# Editing an antibody Fv against a RidA family protein

Target, a RidA family protein from Streptosporangiaceae: MPEGRISSGGPWEDRYGYARAVVAGPHVLVSGCTATVGGEVQHVGDAYRQTLTAFSIALDAVEKAGTTRADVVRTRMFVVNADDFDAVGKAHGEIFGDVRPACTSVQIAGLVDRRMLVEVEVEAYRAASGGGG

Starting Fv, numbered sequentially along each chain: VH: EVQLQESGAELMKPGASVKISCKATGYTFSSNTIEWIKQRPGHSLEWIGEINLKEGVAYYNEKVKGKVTFTADASSNTAYMQLSSLTSEDSAVYYCARRYGSELYWGQGTTLTVSS VL: DIELTQSPATLSVTPGDSVSLSCRASQSVFRLLHWYQQKSHESPRLLIKYASTRVSGIPSRFSGSGSGTDFTLSINSVETEDFGVYFCQQDLVNPETFGGGTKLDIK

Structure prediction before any mutation:
């Protein structure tokens, strides 16, 4: 695996050639996450809880990259059902209300599994904090 | 004001069935999940399962399959849990809880006593 | 199922003491680990969500930390109203599970 890549150990990373996250200079780029744990979609029918789970998985990668939730500067939410925008937005606000990242939320035609209601992606930025100290 | 009102305490004999209700009042439900949690005296909390009020789809802890059935009436904002073939191990307090955002709003609990 | 193991089972303390309660998950739950307080004959009350976020109205003496498998609830300067049982809970996967609890008793 190239340097600056973080793996979540999922089977699709090797099959399709991607990492959970990439550290590129000050940028931490997290691949799309859904509420999938152990190959099984969680919280079926509940876009709010799926958003919380998906962002928790994404934030784990942010921390493994040496950054924190406070360093998140960009979020994107890909929402299957337009009726779920409010639930997804509220879940985002619960997690990032004090961080205020640049946020995009859009409706999409669907995800790889019909039980997936939302996919999220996250980008963090490591500003020079405190320097060598 | 958000409240979950559960049905009253039940004293039952082994082998019987009981149905516990959980009614949400004080605001409009739209598409919420009602969770059911069991607590035997001196024991921890045990998740029994949940029902989505909008879809009417239920998910059960595998340990209670065949014991428990969830139903819901979205028009009255009421969820129901039926327990069958009661034994003394079913004696517990049964909570319903509604997830609103990241928080659970708990009913007052229904005490079920199964004694011969 | 994800097992949550709490320790210690009981803490006996004097008001004013500071304490830490441990919760360990059998596999990573990321930050989807929550802390509840339950007083005798009452419904559980949520204190900390997502490992470290204090719920509105919860006193600042309560704090949570950890991620993955190891989590801690800390209470700085315990007050008499804090006595009761504390449970951790994960809702990453169904079935949701709770720890066995830590009872906080007055010495």
């Amino acid at each position: 695996m190239p340097e600056g890549r973080i793996s979540s150990g999922g089977p699709w990373e090797d099959r399709y050639g991607y990492a959970r996250a990439v550290v590129a200079g000050p940028h931490v780029l997290v691949s799309g996450c859904t509420a999938t744990v152990g190959g099984e979609v969680q919280h079926v029918g509940d876009a709010y809880r799926q958003t919380l789970t998906a962002f928790s998985i994404a934030l784990d990668a942010v921390e493994k990259a040496g950054t924190t939730r406070a360093d998140v500067v960009r979020t994107r939410m890909f929402v299957v059902n337009a009726d779920d925008f409010d639930a997804v937005g509220k879940a985002h606000g619960e997690i990032f209300g004090d961080v205020r990242p640049a946020c995009t939320s859009v409706q999409i035609a669907g995800l790889v599994d019909r039980r997936m209601l939302v996919e999220v992606e996250v980008e963090a930025y490591r500003a020079a904090s405190g320097g060598g100290g | 004001e958000v409240q979950l009102q559960e049905s009253g305490a039940e004293l039952m004999k082994p082998g019987a069935s009981v149905k516990i209700s959980c009614k949400a009042t004080g605001y409009t439900f739209s598409s919420n999940t009602i969770e059911w949690i069991k607590q035997r005296p001196g024991h921890s909390l045990e998740w029994i399962g949940e029902i989505n009020l909008k879809e009417g789809v239920a998910y059960y802890n595998e340990k209670v399959k065949g014991k428990v059935t969830f139903t819901a009436d979205a028009s009255s904002n009421t969820a129901y849990m039926q327990l069958s073939s009661l034994t003394s191990e079913d004696s517990a307090v049964y909570y319903c809880a509604r997830r609103y955002g990241s928080e659970l709003y708990w009913g007052q609990g229904t005490t079920l006593t199964v004694s011969s | 199922d994800i097992e949550l193991t709490q320790s210690p089972a009981t803490l006996s303390v004097t008001p004013g003491d500071s304490v830490s309660l441990s919760c360990r998950a059998s596999q990573s739950v990321f930050r989807l680990l929550h802390w509840y307080q339950q007083k005798s004959h009452e419904s559980p009350r949520l204190l900390i969500k997502y490992a470290s976020t204090r719920v509105s109205g919860i006193p600042s003496r309560f704090s949570g930390s950890g991620s993955g498998t190891d989590f801690t609830l800390s209470i700085n300067s315990v007050e008499t109203e804090d006595f009761g049982v504390y449970f951790c809970q994960q809702d990453l996967v169904n079935p949701e599970t709770f720890g066995g609890g830590t009872k906080l008793d007055i010495k």

Every structure and binding outcome described here was computed, not measured.

## Step 1: CDR-H3, CDR-L2 and CDR-L3

VH S102L, VL Y50V and VL L92V together decreased predicted affinity. VH L102 packed against target L52 but gave up serine's hydrogen bond to target E94. Both valines were smaller than the residues they replaced: VL V50 lost an already faint contact, and VL V92 only grazed target V37, where leucine had packed. The starting design remained the incumbent.

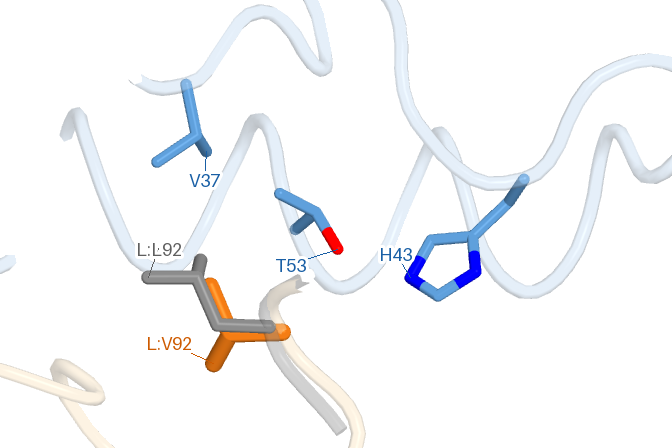
VL L92V near target V37, H43 and T53, with the old side chain gray, the new one orange and target residues blue. These views use one predicted model apiece and draw its polar contacts as dashes; some don't hold up in repeat predictions, and the text doesn't count them.

## Step 2: CDR-L1

With VL F30L alone, computed binding went up. Leucine covered the same helical target residues as phenylalanine, S56, I57 and D60, perhaps fitting them more comfortably than a rigid ring. Elsewhere, VH G101 gained a backbone hydrogen bond to target Y48, while VL L32 lost target T53. This design became the incumbent.

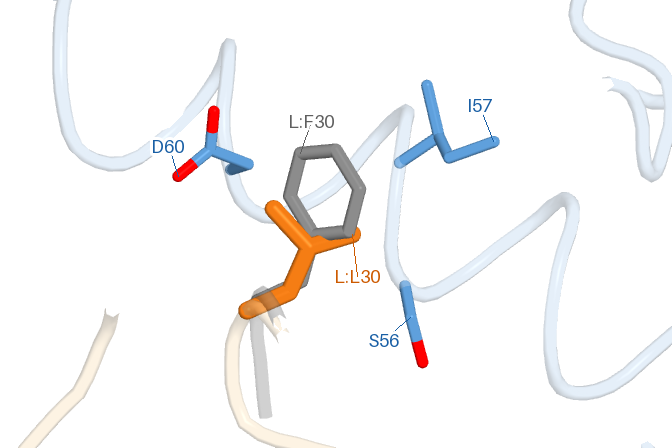
VL F30L beside target S56, I57 and D60.

## Step 3: CDR-L1

VL L32F had a negative predicted effect. The ring extended this position's packing from target S56 to L52 and T53, but VL K49 lost its salt bridge to target E94, and backbone hydrogen bonds rearranged. Those changes may have offset the broader packing. The incumbent kept leucine.

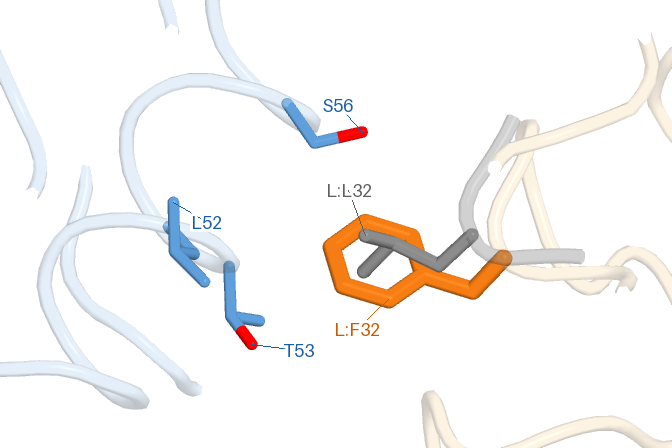
VL L32F against target L52, T53 and S56.

## Step 4: CDR-H3 and CDR-L3

Predicted affinity decreased with VH G101E and VL L92M. The glutamate replaced glycine's backbone hydrogen bond to target Y48 with packing and formed a salt bridge to target K90, while methionine kept the contact with target V37. The pose shifted, and VH S102 and VL L32 lost packing on target E94 and S56, respectively. Neither edit was retained.

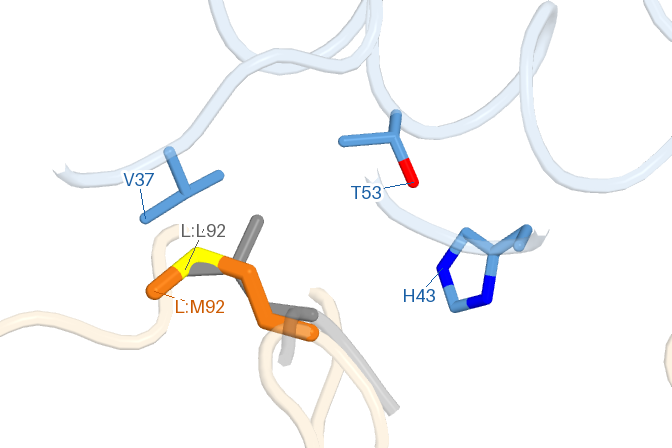
VL L92M near target V37, H43 and T53.

## Step 5: CDR-H3

VH S102W left computed binding about level. Tryptophan reached the hydrophobic target I95 but surrendered serine's hydrogen bonds to target Y48 and E94. Other VH residues picked up packing on those two, while VL K49 lost its salt bridge. The exchanges apparently balanced, and the incumbent stood.

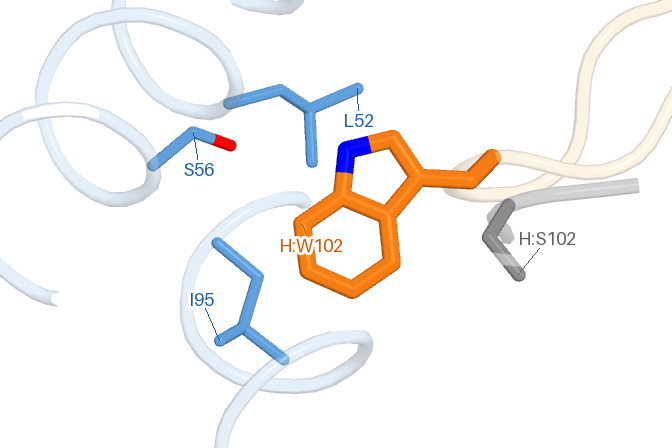
VH S102W near target L52, S56 and I95, with the old binder laid onto the new pose.

## Step 6: CDR-H3 and CDR-L3

Combining VH G101V with VL D91L sent computed binding down. Both positions kept their backbone hydrogen bonds, to target Y48 and H43 respectively, so the contacts did not explain the result. Both edits were dropped.

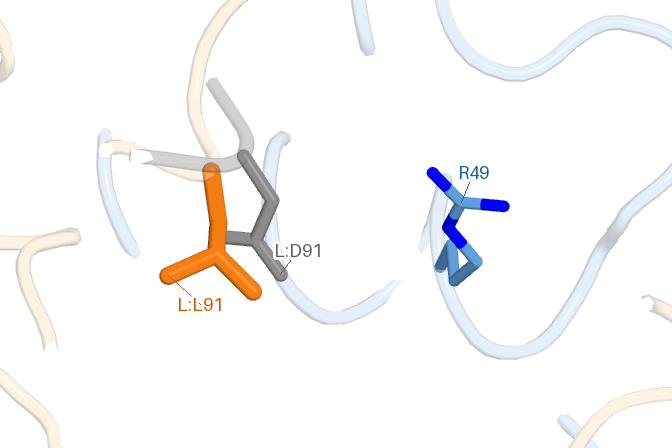
VL D91L near target R49.

## Step 7: CDR-L1 and CDR-L3

VL L30R with VL D91S decreased predicted affinity sharply. Arginine still packed on target S56 and I57 and added a salt bridge to D60, while serine preserved the backbone bond to target H43. Charged groups are costly to strip of water, so the new bridge may have gained little, though either edit could have caused the decline. The incumbent was unchanged.

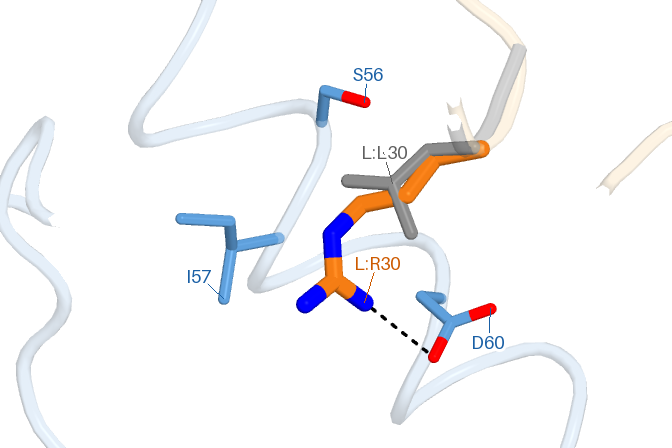
VL L30R beside target S56, I57 and D60.

## Step 8: CDR-H2 and CDR-H3

The predicted effect of VH Y59L and VH S102Y was roughly neutral. VH L59 loosened the contact with target V44. In a shifted pose, VH Y102 packed on target L52, S56 and I95 and hydrogen-bonded to the L52 backbone, but serine's bonds and the VL K49 salt bridge disappeared. As in step 5, the ring seemed merely to trade contacts. Neither edit was kept.

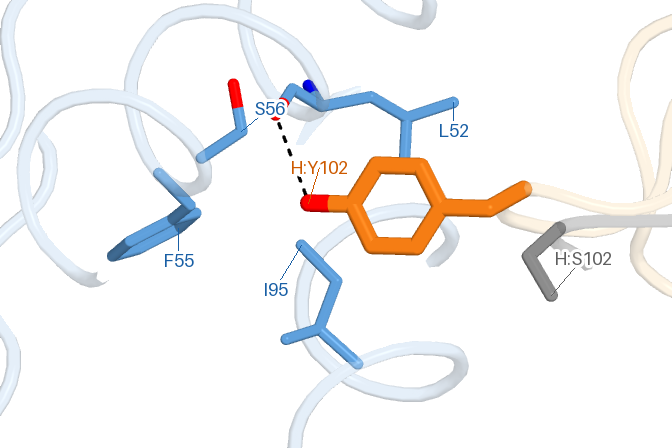
VH S102Y near target L52, F55, S56 and I95, with the old binder laid onto the new pose.

## Step 9: CDR-H2, CDR-H3 and CDR-L1

VH V57E, VH G101Y and VL L32F together increased predicted affinity. VH position 57 had no stable target contact before or after. VH Y101 replaced glycine's backbone bond with packing on target Y48 and K90, whose ring and long aliphatic stem suit an aromatic partner. VL F32 again spanned target L52, T53 and S56.

The pose moved: VL D91 took over a salt bridge to target R49 from VH E50, VH S102 packed on target Y48, and VL K49 lost its bridge to target E94. Since VL L32F alone had been unfavorable, its effect may have depended on its companions. All three edits entered the incumbent.

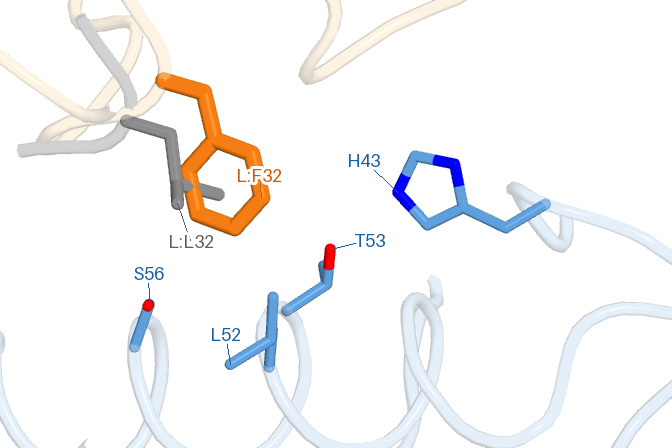
VL L32F among target H43, L52, T53 and S56.

## Step 10: CDR-H1, CDR-H3 and CDR-L1

Computed binding went down steeply with VH S31V, VH R99K and VL F32Y. Valine packed more closely on target D46, and lysine, like arginine, lay against the similarly charged target R49. VL Y32 hydrogen-bonded to target E94 but left T53 and S56. The pose shifted and VL L30 lost target I57 and D60, so weaker packing along the helix was a plausible cause. The incumbent stayed.

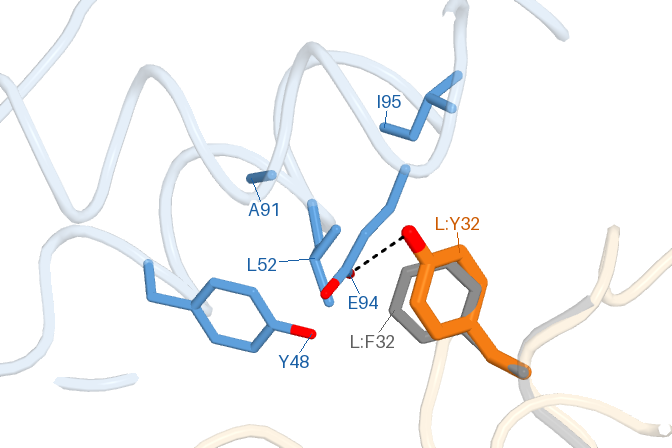
VL F32Y near target Y48, L52, A91, E94 and I95, with the old binder laid onto the new pose.

## Step 11: CDR-H3 and CDR-L3

VH R99Q, VH Y101E and VL L92W had a strongly negative predicted effect. Glutamine removed the like-charge pairing with target R49. Glutamate formed a salt bridge to target K90, but abandoned Y48 and sat near the acidic target D86. Tryptophan reached beyond target V37 to T53 and I57, possibly crowding VL L30, which again lost target I57 and D60. None was carried forward.

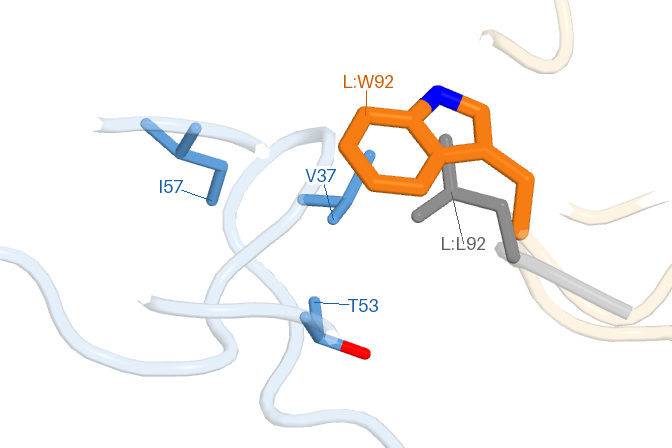
VL L92W against target V37, T53 and I57.

## Step 12: CDR-H1 and CDR-L3

Predicted affinity was essentially unchanged by VH S30T, VL L92F and VL N94Q. Threonine lost a marginal contact with target D46. Phenylalanine added target T53 and I57 to V37, as tryptophan had, but VL L30 kept its packing. Glutamine retained the bond to target Q42, which ran through the backbone, while VL D91 lost its backbone bond to target R49. The incumbent was kept.

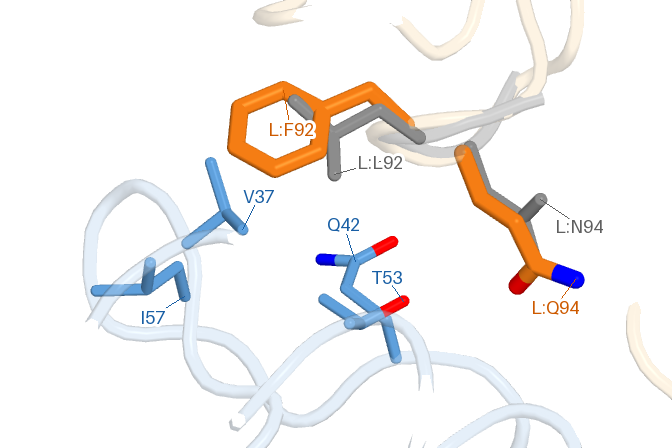
VL L92F and VL N94Q near target V37, Q42, T53 and I57.

## Step 13: CDR-H3, CDR-L1 and CDR-L3

With VH Y101L, VL F32Y and VL D91V, computed binding went far down. The variant could not be placed reliably on the target, so its contacts were unknown. The edits had altered two packing rings and removed an acid paired with target R49, any of which could have mattered. All were discarded.

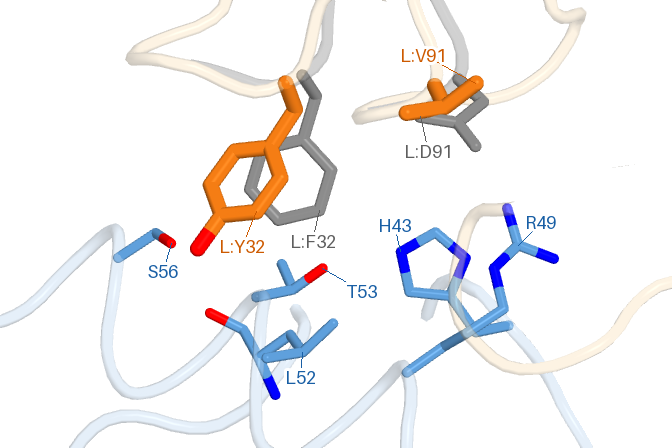
VL F32Y and VL D91V near target H43, R49, L52, T53 and S56, with the variant laid onto the earlier design's pose.

## Step 14: CDR-H3 and CDR-L1

Restoring two starting residues through VH Y101G and VL L30F decreased predicted affinity. Without a side chain, VH G101 scarcely reached target Y48 and K90. VL F30 touched the same residues as leucine, but had been the less favored option in step 2. Both reversions may have contributed, and neither was kept.

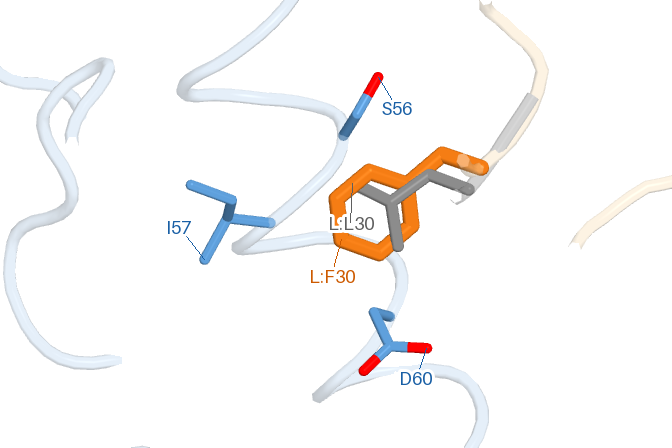
VL L30F beside target S56, I57 and D60.

## Step 15: CDR-L2 and CDR-L3

For VL Y50F with VL V93T, the predicted effect was positive. Phenylalanine kept tyrosine's packing on target L52 without the hydroxyl. Threonine, similar in shape to valine, still packed on target V37 and added a hydrogen bond to Q42. These changes may have outweighed the loss of VL D91's backbone bond to target R49. The pair joined the incumbent.

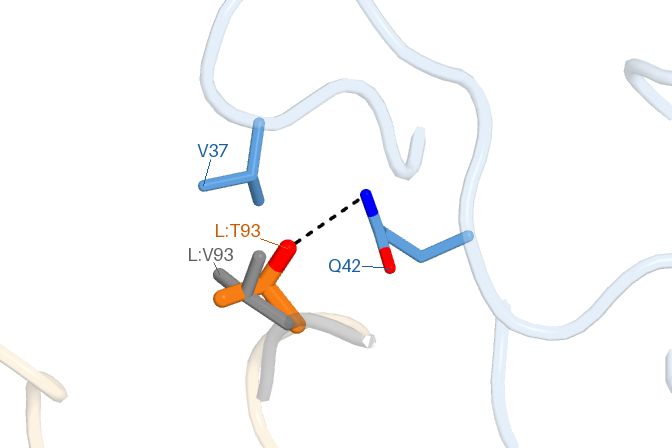
VL V93T beside target V37 and Q42.

## The resulting design

The step 15 design was the best overall, with a confidently modelled interface and much higher predicted affinity than the start. It carried VH V57E and G101Y, and VL F30L, L32F, Y50F and V93T.

Final sequence: VH: EVQLQESGAELMKPGASVKISCKATGYTFSSNTIEWIKQRPGHSLEWIGEINLKEGEAYYNEKVKGKVTFTADASSNTAYMQLSSLTSEDSAVYYCARRYYSELYWGQGTTLTVSS VL: DIELTQSPATLSVTPGDSVSLSCRASQSVLRFLHWYQQKSHESPRLLIKFASTRVSGIPSRFSGSGSGTDFTLSINSVETEDFGVYFCQQDLTNPETFGGGTKLDIK

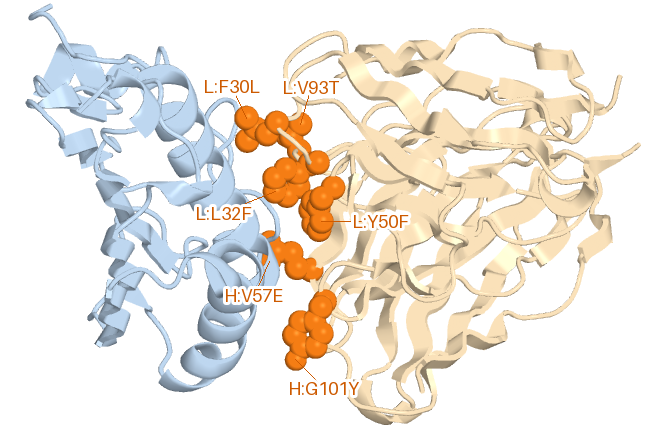
The whole final complex, with the target pale blue, the binder pale orange and side chains that differ from the start as orange spheres.

## What this target wants from a binder

The predictions favored nonpolar packing along the target helix from L52 to D60: leucine at VL 30, with phenylalanine at VL 32 and VL 50. They also favored tyrosine at VH 101 against target Y48 and K90, and aspartate at VL 91 near target R49. On the target loop, VL L92 and T93 covered V37, while VL T93 and N94 hydrogen-bonded to Q42. Only the VL 30 gain was isolated by a single edit, and VL F32 was favored only in combination.

The predictions argued against trading packing for charge at VL 30 or VH 101, tyrosine at VL 32, and replacing VL D91 or VH R99, despite the latter's like-charged neighbor. All of those warnings came from combined edits. Larger rings at VH 102 or VL 92 reached more target residues but brought no predicted gain.